# Mutating a nanobody against an Arundo donax repeat protein

The target is the pentacotripeptide-repeat region of a PRORP domain-containing protein from Arundo donax. The binder is a nanobody, and numbering runs sequentially along each chain rather than following an antibody scheme.

Target: MDSAMRILDQMLLANLTPRITIHTAFIKGYLHTGRIEDACKYVSDMSTRDRHSVNRNYSLLAKLLQKSGRAIDAGRVLYELMEKGLRPDHSAYVKVAKDLHKMGRGDLASELKWMFQRFSVHADMGR

Starting nanobody: DVQLQASGGGSVQAGGSLRLSCVASQNIVDAFFMGWYRQVPGSQRERVALISSRYARYAGSVEGRFTISRDNAKNSIYLQMNNLKPEDSAVYYCRALDYRTYWGQGTQVTVSS

The two are predicted to dock like this:
Amino acid sequence: MDSAMRILDQMLLANLTPRITIHTAFIKGYLHTGRIEDACKYVSDMSTRDRHSVNRNYSLLAKLLQKSGRAIDAGRVLYELMEKGLRPDHSAYVKVAKDLHKMGRGDLASELKWMFQRFSVHADMGR
Amino acid sequence: DVQLQASGGGSVQAGGSLRLSCVASQNIVDAFFMGWYRQVPGSQRERVALISSRYARYAGSVEGRFTISRDNAKNSIYLQMNNLKPEDSAVYYCRALDYRTYWGQGTQVTVSS
Repeated sequence: MDSAMRILDQMLLANLTPRITIHTAFIKGYLHTGRIEDACKYVSDMSTRDRHSVNRNYSLLAKLLQKSGRAIDAGRVLYELMEKGLRPDHSAYVKVAKDLHKMGRGDLASELKWMFQRFSVHADMGR
Repeated sequence: DVQLQASGGGSVQAGGSLRLSCVASQNIVDAFFMGWYRQVPGSQRERVALISSRYARYAGSVEGRFTISRDNAKNSIYLQMNNLKPEDSAVYYCRALDYRTYWGQGTQVTVSS
């Protein structure tokens, strides 16, 4: 991890944009070692540096969190994406909402749904 | 443990205004959602207003009359209720949704004709 971080830092200093496979590897590495906050910070930092990738990066983080059984954390990520005015990837949202219901957090899923409905079919144009 | 304290309820004539306040005992104003809900005896609790860090949404029955706001420095949210109707009479509860759900104690709002 530390060696990979140094290589990433060198890429960023050289103004190179990491590809999605690089993001996936770092996020999985953080999640595997239980470092959820580091994964979130990584996505936030990369999204600040590459605004065209914001939606994709946050949706990737939410999917990986959901797949690792962390549906509440995934819900937080989708919430933060919607706070930026961006519609989450539909597939990621549906999977996270389904898992929230399964774990007895239908209350959170309901409020996320109400927020998500702000992005009606016509509001989806920003995607 | 987090506690939410709601206040500002009371009796008012139709057309009047009230301002509800909800104060959190800890820094929970950053929760996913904060909001106001209301309940009439014998009915289910209904959503009135919801606020995230950037957006507010309202039930159709109160839109244009109620305004939710937040003051993060005071760990508080507010509900400004204007042009009150007898149908708005209910116990109002504030709520914070984060990793856990927190409810405030209710504050009674009574609107007379």

The site spans two helical stretches of the target, I72 to E83 and D107 to F119, plus R105 in a loop. All structures and binding outcomes here come from computation, not from experiments. Each design mutates the baseline, meaning the best nanobody so far, and is compared with it.

## T101L

Q: Is the T101L design predicted to bind better or worse than the baseline?

A: Worse. In CDR3, T101 hydrogen-bonds to target R105 and D107, whereas the leucine design cannot be placed reliably on the target. Leucine has no hydroxyl to offer these charged neighbours, which may explain the decline.

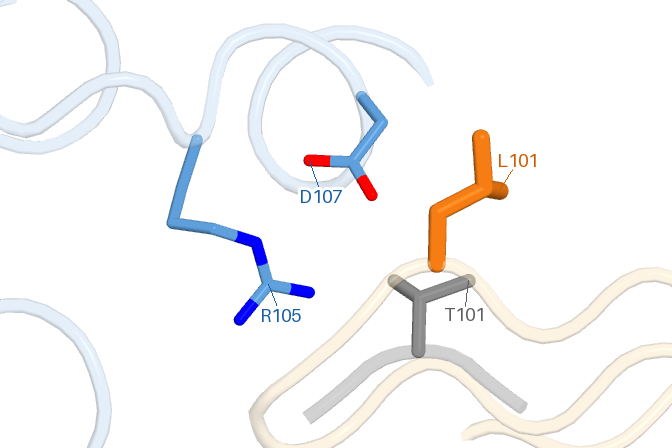
T101L beside target R105 and D107, with the old side chain gray, the new one orange and target residues blue. Dashes in these pictures mark polar contacts in a single prediction; the discussion ignores those that don't recur across predictions.

## A31L and F33W

Q: Briefly, how do A31L and F33W change predicted binding?

A: They erode it. In CDR1, A31 only grazes target R76 and Y79, while F33 rests against target Y79, E111 and M115. No dependable binding arrangement emerges. Added bulk may crowd the interface, but neither mutation can be singled out.

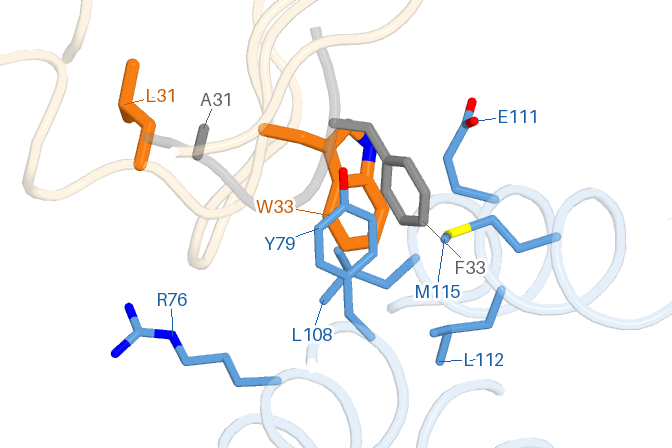
A31L and F33W near target R76, Y79, E111 and M115.

## F32D

Q: Does F32D leave the nanobody a worse binder in the model?

A: Yes, far worse. The F32 ring in CDR1 lies against target R76, Y79 and L108, and its backbone hydrogen-bonds to Y79. With aspartate, the complex is uncertain. Despite the nearby arginine, a small charged group probably cannot replace this nonpolar surface.

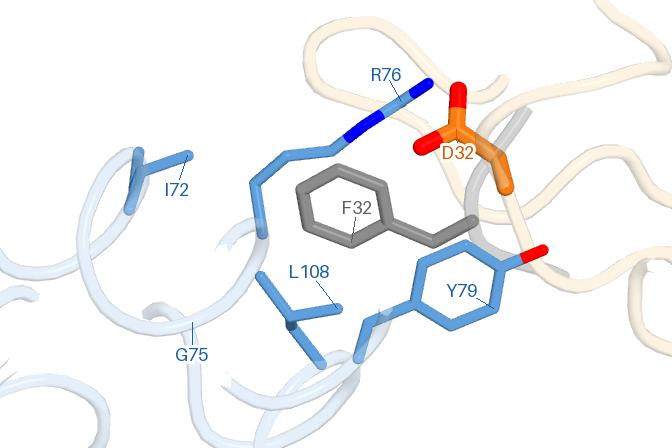
F32D laid onto the earlier design's pose, near target R76, Y79 and L108.

## F32T, F33L and Y99W

Q: Should F32T, F33L and Y99W together give better or worse predicted binding?

A: Worse, and the nanobody's placement is unclear. Both CDR1 rings are gone, as is CDR3's Y99, which touches target I72 and hydrogen-bonds to D73 and, through its backbone, R105. Reduced CDR1 packing is a plausible cause, though the effects cannot be separated.

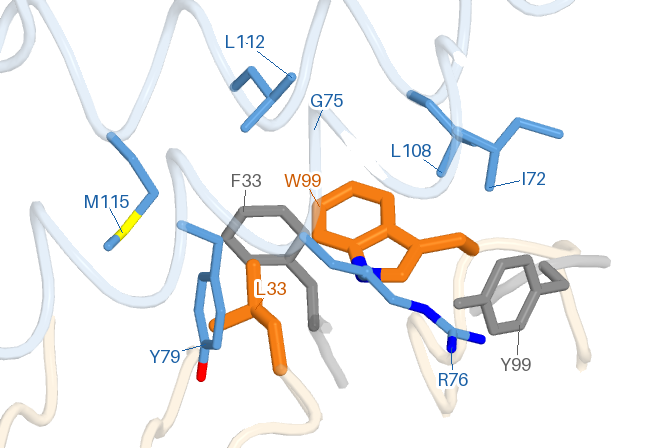
Y99W and F33L near target I72, R76, Y79 and M115.

## F32Y, F33Q and S52K

Q: What do F32Y, F33Q and S52K do to computed binding?

A: They erode it severely, leaving no trustworthy arrangement. Both CDR1 phenylalanines become more polar. CDR2's S52, which touches target Y79 and hydrogen-bonds to E83, becomes a long lysine. Lost nonpolar contact or crowding could be responsible.

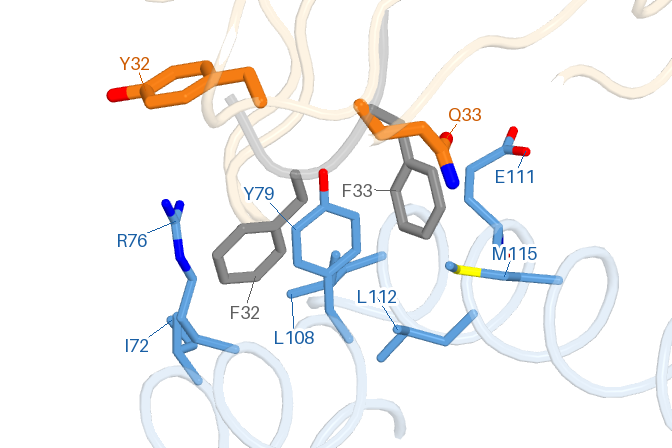
F32Y and F33Q laid onto the earlier design's pose, near target R76, Y79, L108 and M115.

## S52G and R54G

Q: Is the nanobody expected to bind worse after S52G and R54G?

A: No, it is expected to bind better. Both CDR2 side chains give up contacts with target E83, but G54 keeps a backbone hydrogen bond to it and G52 forms one to target Y79. Binder Y55 gains a backbone bond to E83 and contact with M115, and binder R47 bonds to the backbone of target S110. F32 loses its bond to Y79.

The glycines may let the loop settle closer to the helix. Both enter the baseline.

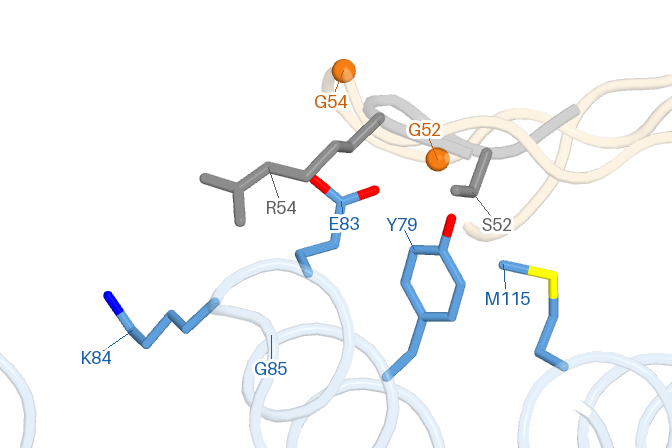
S52G and R54G near target Y79, E83 and M115.

## F32M and G54R

Q: With F32M and G54R, is modelled binding better or worse?

A: Neither; about the same. F32 now touches target G75, R76 and L108, while M32 touches R76, Y79 and L108 and makes a backbone bond to Y79. Flexible, nonpolar methionine seems an adequate substitute. R54 keeps the backbone bond to target E83, so glycine may not be essential there. The baseline stays.

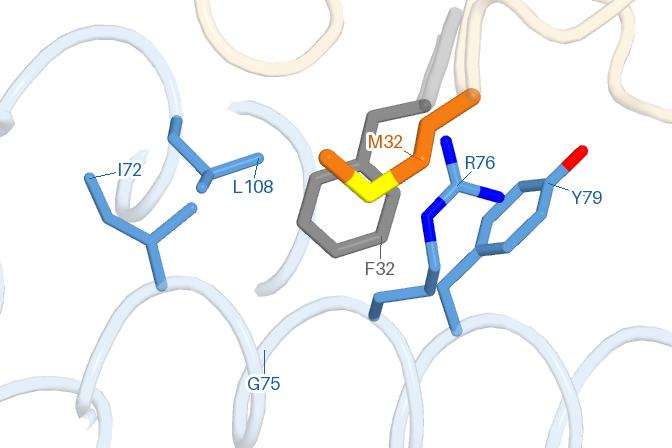
F32M among target G75, R76, Y79 and L108.

## F32N and G54D

Q: In short, what is the predicted effect of F32N and G54D?

A: Binding erodes sharply, and the model finds no convincing complex. Asparagine removes nonpolar contact with target G75, R76 and L108, echoing F32D. Aspartate adds negative charge where G54 bonds to the acidic target E83. Either could hurt.

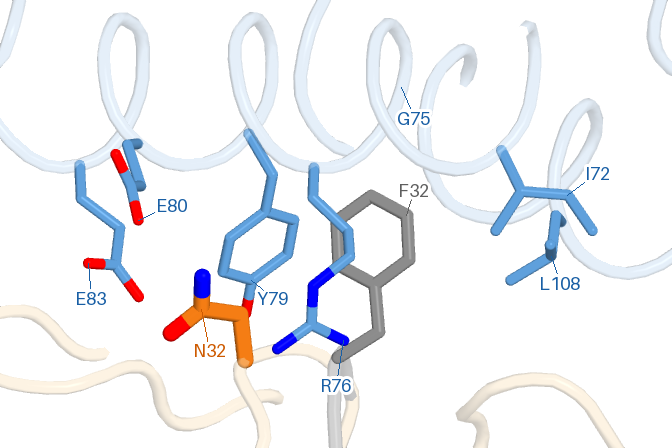
F32N near target G75, R76, Y79 and L108.

## G52H, R95D and T101L

Q: Do G52H, R95D and T101L make a worse binder in the prediction?

A: Yes, much worse, with no reliable placement. CDR3's R95 forms salt bridges with target D107 and E111, so aspartate there would probably be repelled. Histidine adds bulk where G52 bonds to target Y79, and T101L is already unfavorable alone. Their shares are unknown.

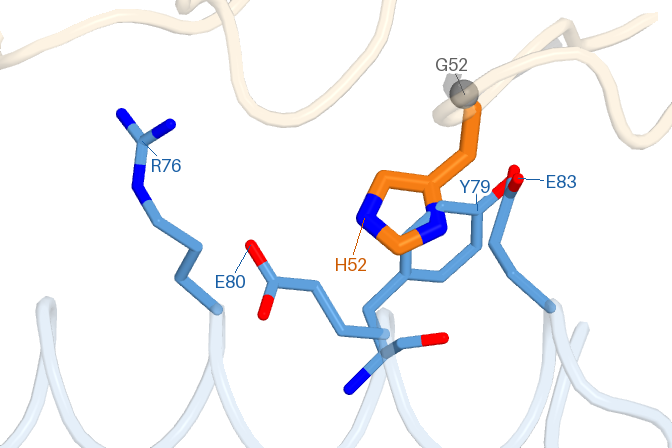
G52H laid onto the earlier design's pose, near target Y79 and E83.

## F33N

Q: Is F33N expected to bind better or worse than the baseline?

A: Far worse. F33 now nestles among target Y79, L108, E111, L112 and M115, and without it the arrangement is uncertain. Asparagine is probably too small and polar for this mostly hydrophobic pocket.

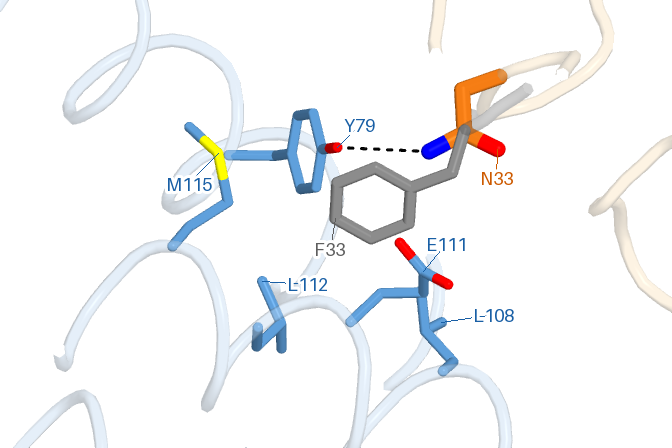
F33N among target Y79, L108, E111, L112 and M115.

## F33I, R57I and R95F

Q: How do F33I, R57I and R95F alter computed binding?

A: They erode it greatly, and no credible complex forms. Isoleucine keeps position 33 nonpolar but changes its shape. CDR2 loses R57, which lies against target W114 and R118 and bonds to the W114 backbone. R95F removes the charge that pairs with target D107 and E111. Any of these could contribute.

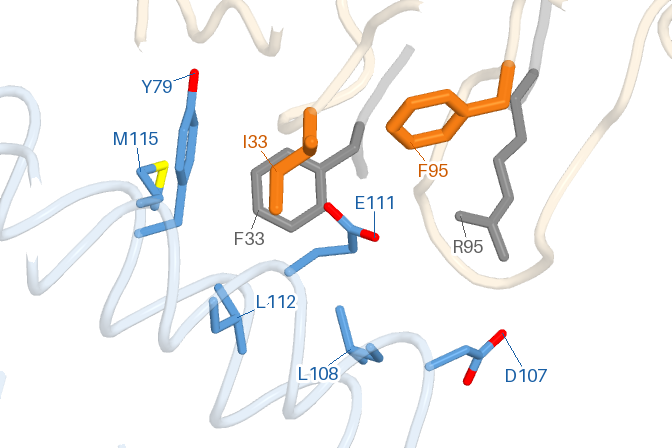
F33I and R95F near target Y79, D107, E111 and M115.

## D98A

Q: Is the nanobody predicted to be a worse binder after D98A?

A: No, a better one. This CDR3 position loses its salt bridge with target R76 and keeps its backbone bond to target R105. The contacts do not explain the gain, although a salt bridge need not repay the cost of stripping water from its charges. D98A joins the baseline.

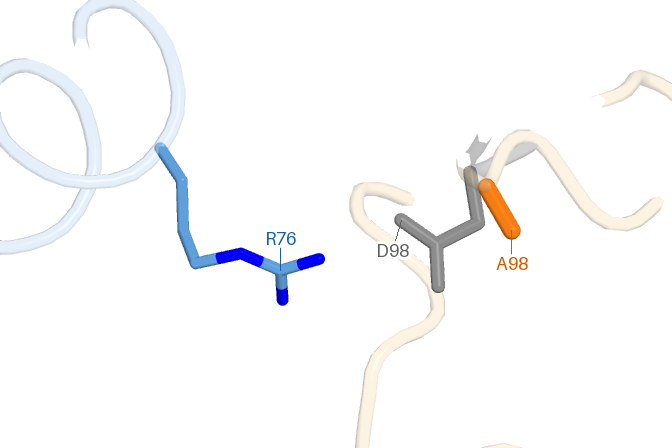
D98A beside target R76.

## T101R

Q: Does the model rate T101R binding as better or worse?

A: Worse. Threonine's hydrogen bonds to target R105 and D107 give way to packing against both, a salt bridge with D107 and a bond to the target G104 backbone. However, arginine also puts positive charge close to R105, which may outweigh these gains. Together with T101L, this suggests a small polar residue fits best.

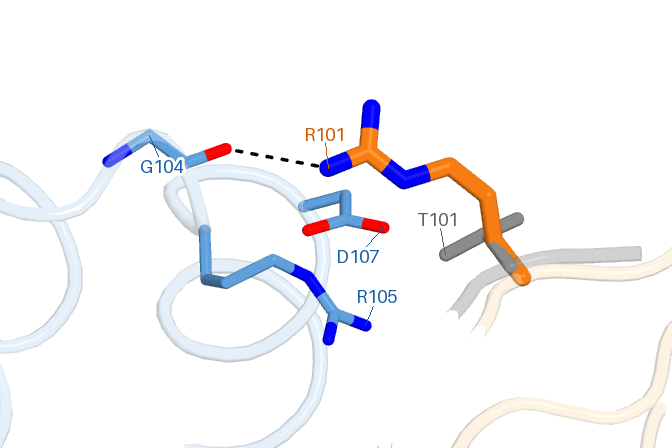
T101R near target G104, R105 and D107.

## L97K

Q: How does L97K affect predicted binding?

A: It erodes it badly. CDR3's L97 sits against target L108 and E111, and the lysine design has no well-defined placement. Lysine might pair with E111, but burying a charge beside L108 probably costs more.

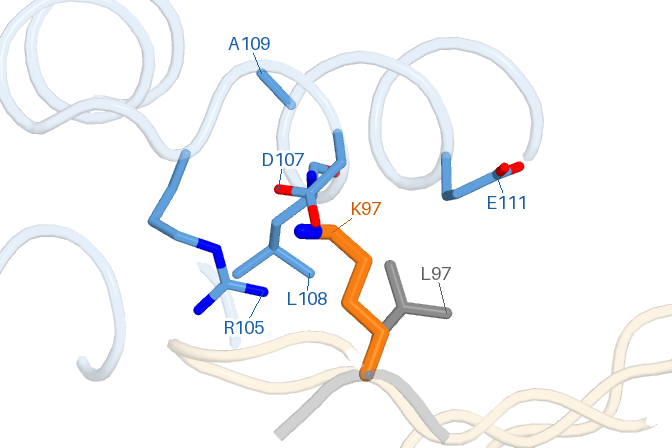
L97K laid onto the earlier design's pose, near target D107, L108 and E111.

## Y55G

Q: Does Y55G make the nanobody a worse binder in the model?

A: Yes, far worse. CDR2's Y55 makes backbone bonds to target Y79 and E83, whereas glycine merely brushes E83. CDR1 suffers too: D30 loses its bond to target R76, F32 its contact with Y79, and F33 its contact with L112. The tyrosine may hold its loop in shape and so seat the whole nanobody.

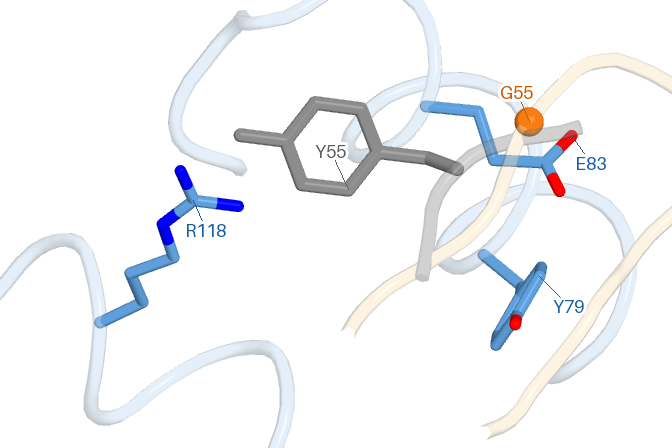
Y55G near target Y79, E83 and R118.

## Y55G and A98W

Q: Are Y55G and A98W together predicted to bind better or worse?

A: Worse. G55 keeps the backbone bond to target E83 but not to Y79. W98 loses the bond to target R105 and only skims R105 and L108. CDR1 again sheds contacts, with target R76, Y79 and M115. The decline is milder than with Y55G alone, and the contacts do not clearly say why.

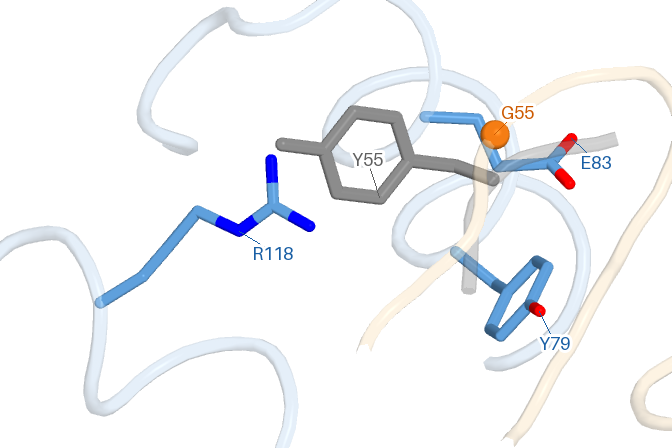
Y55G near target Y79, E83 and R118.

## D30N, A31I and Y99D

Q: What do D30N, A31I and Y99D do to modelled binding?

A: They boost it. In CDR1, N30 keeps the backbone bond to target R76, and I31 makes no lasting contact. D99 gives up target I72 and D73 but keeps its backbone bond to R105. Binder S53 and G54 gain backbone bonds to target Y79, and T101 gains one to D107. Meanwhile R95 loses its salt bridge with D107, and T101 its bond to R105.

The nanobody may seat itself better, but no single mutation can be credited. All three are kept.

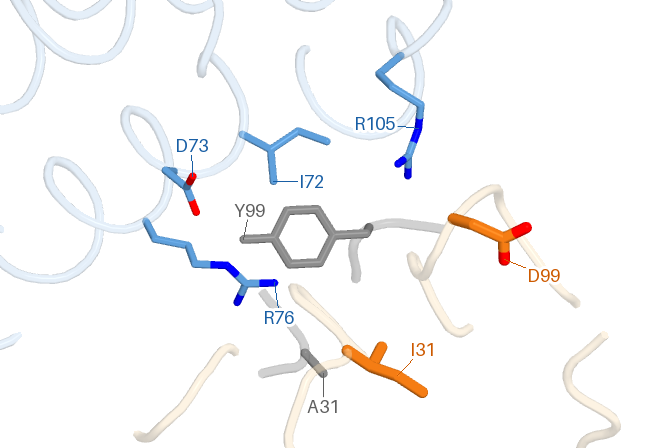
Y99D and A31I near target I72, D73, R76 and R105.

## The resulting nanobody

The best design carries D30N, A31I, S52G, R54G, D98A and Y99D. It is predicted to bind far better than the starting nanobody, with moderate confidence in the modelled interface.

Final nanobody: DVQLQASGGGSVQAGGSLRLSCVASQNIVNIFFMGWYRQVPGSQRERVALIGSGYARYAGSVEGRFTISRDNAKNSIYLQMNNLKPEDSAVYYCRALADRTYWGQGTQVTVSS

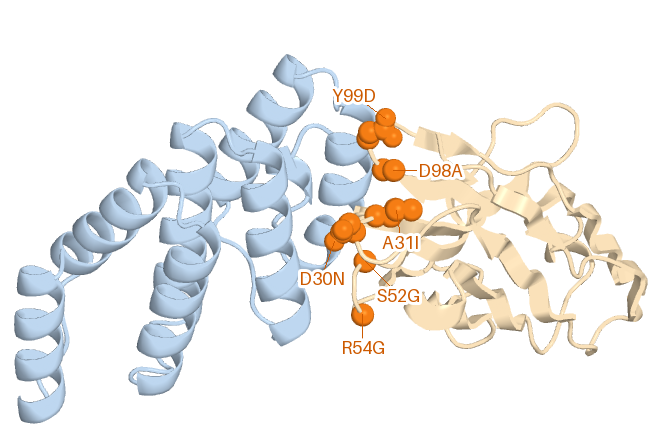
The final complex, with the target pale blue, the binder pale orange and side chains that differ from the start as orange spheres.

## What this target wants

The predictions favor a nonpolar core of binder F32, F33 and L97, covering target I72, Y79, L108, L112 and M115. Methionine appears tolerable at 32, but no design that replaces F33 keeps up. Binder Y55 is also favored, ending up against target Y79, M82, E83, M115 and F119.

Around this core, the predictions favor glycines at binder 52 and 54, taken as a pair, with the CDR2 backbone bonding to target Y79 and E83. Target E111 is met by binder R95 and framework Y37 and R47, and target W114 by binder R47, L50 and R57, though none of these is tested alone. Near target R105 and D107, alanine at binder 98 and threonine at 101 fare best.

The predictions disfavor small polar residues at binder 32 and 33, lysine at 97, glycine at 55, and leucine or arginine at 101. A salt bridge is no guarantee of better predicted binding: D98A improves while losing one, and T101R declines while gaining one.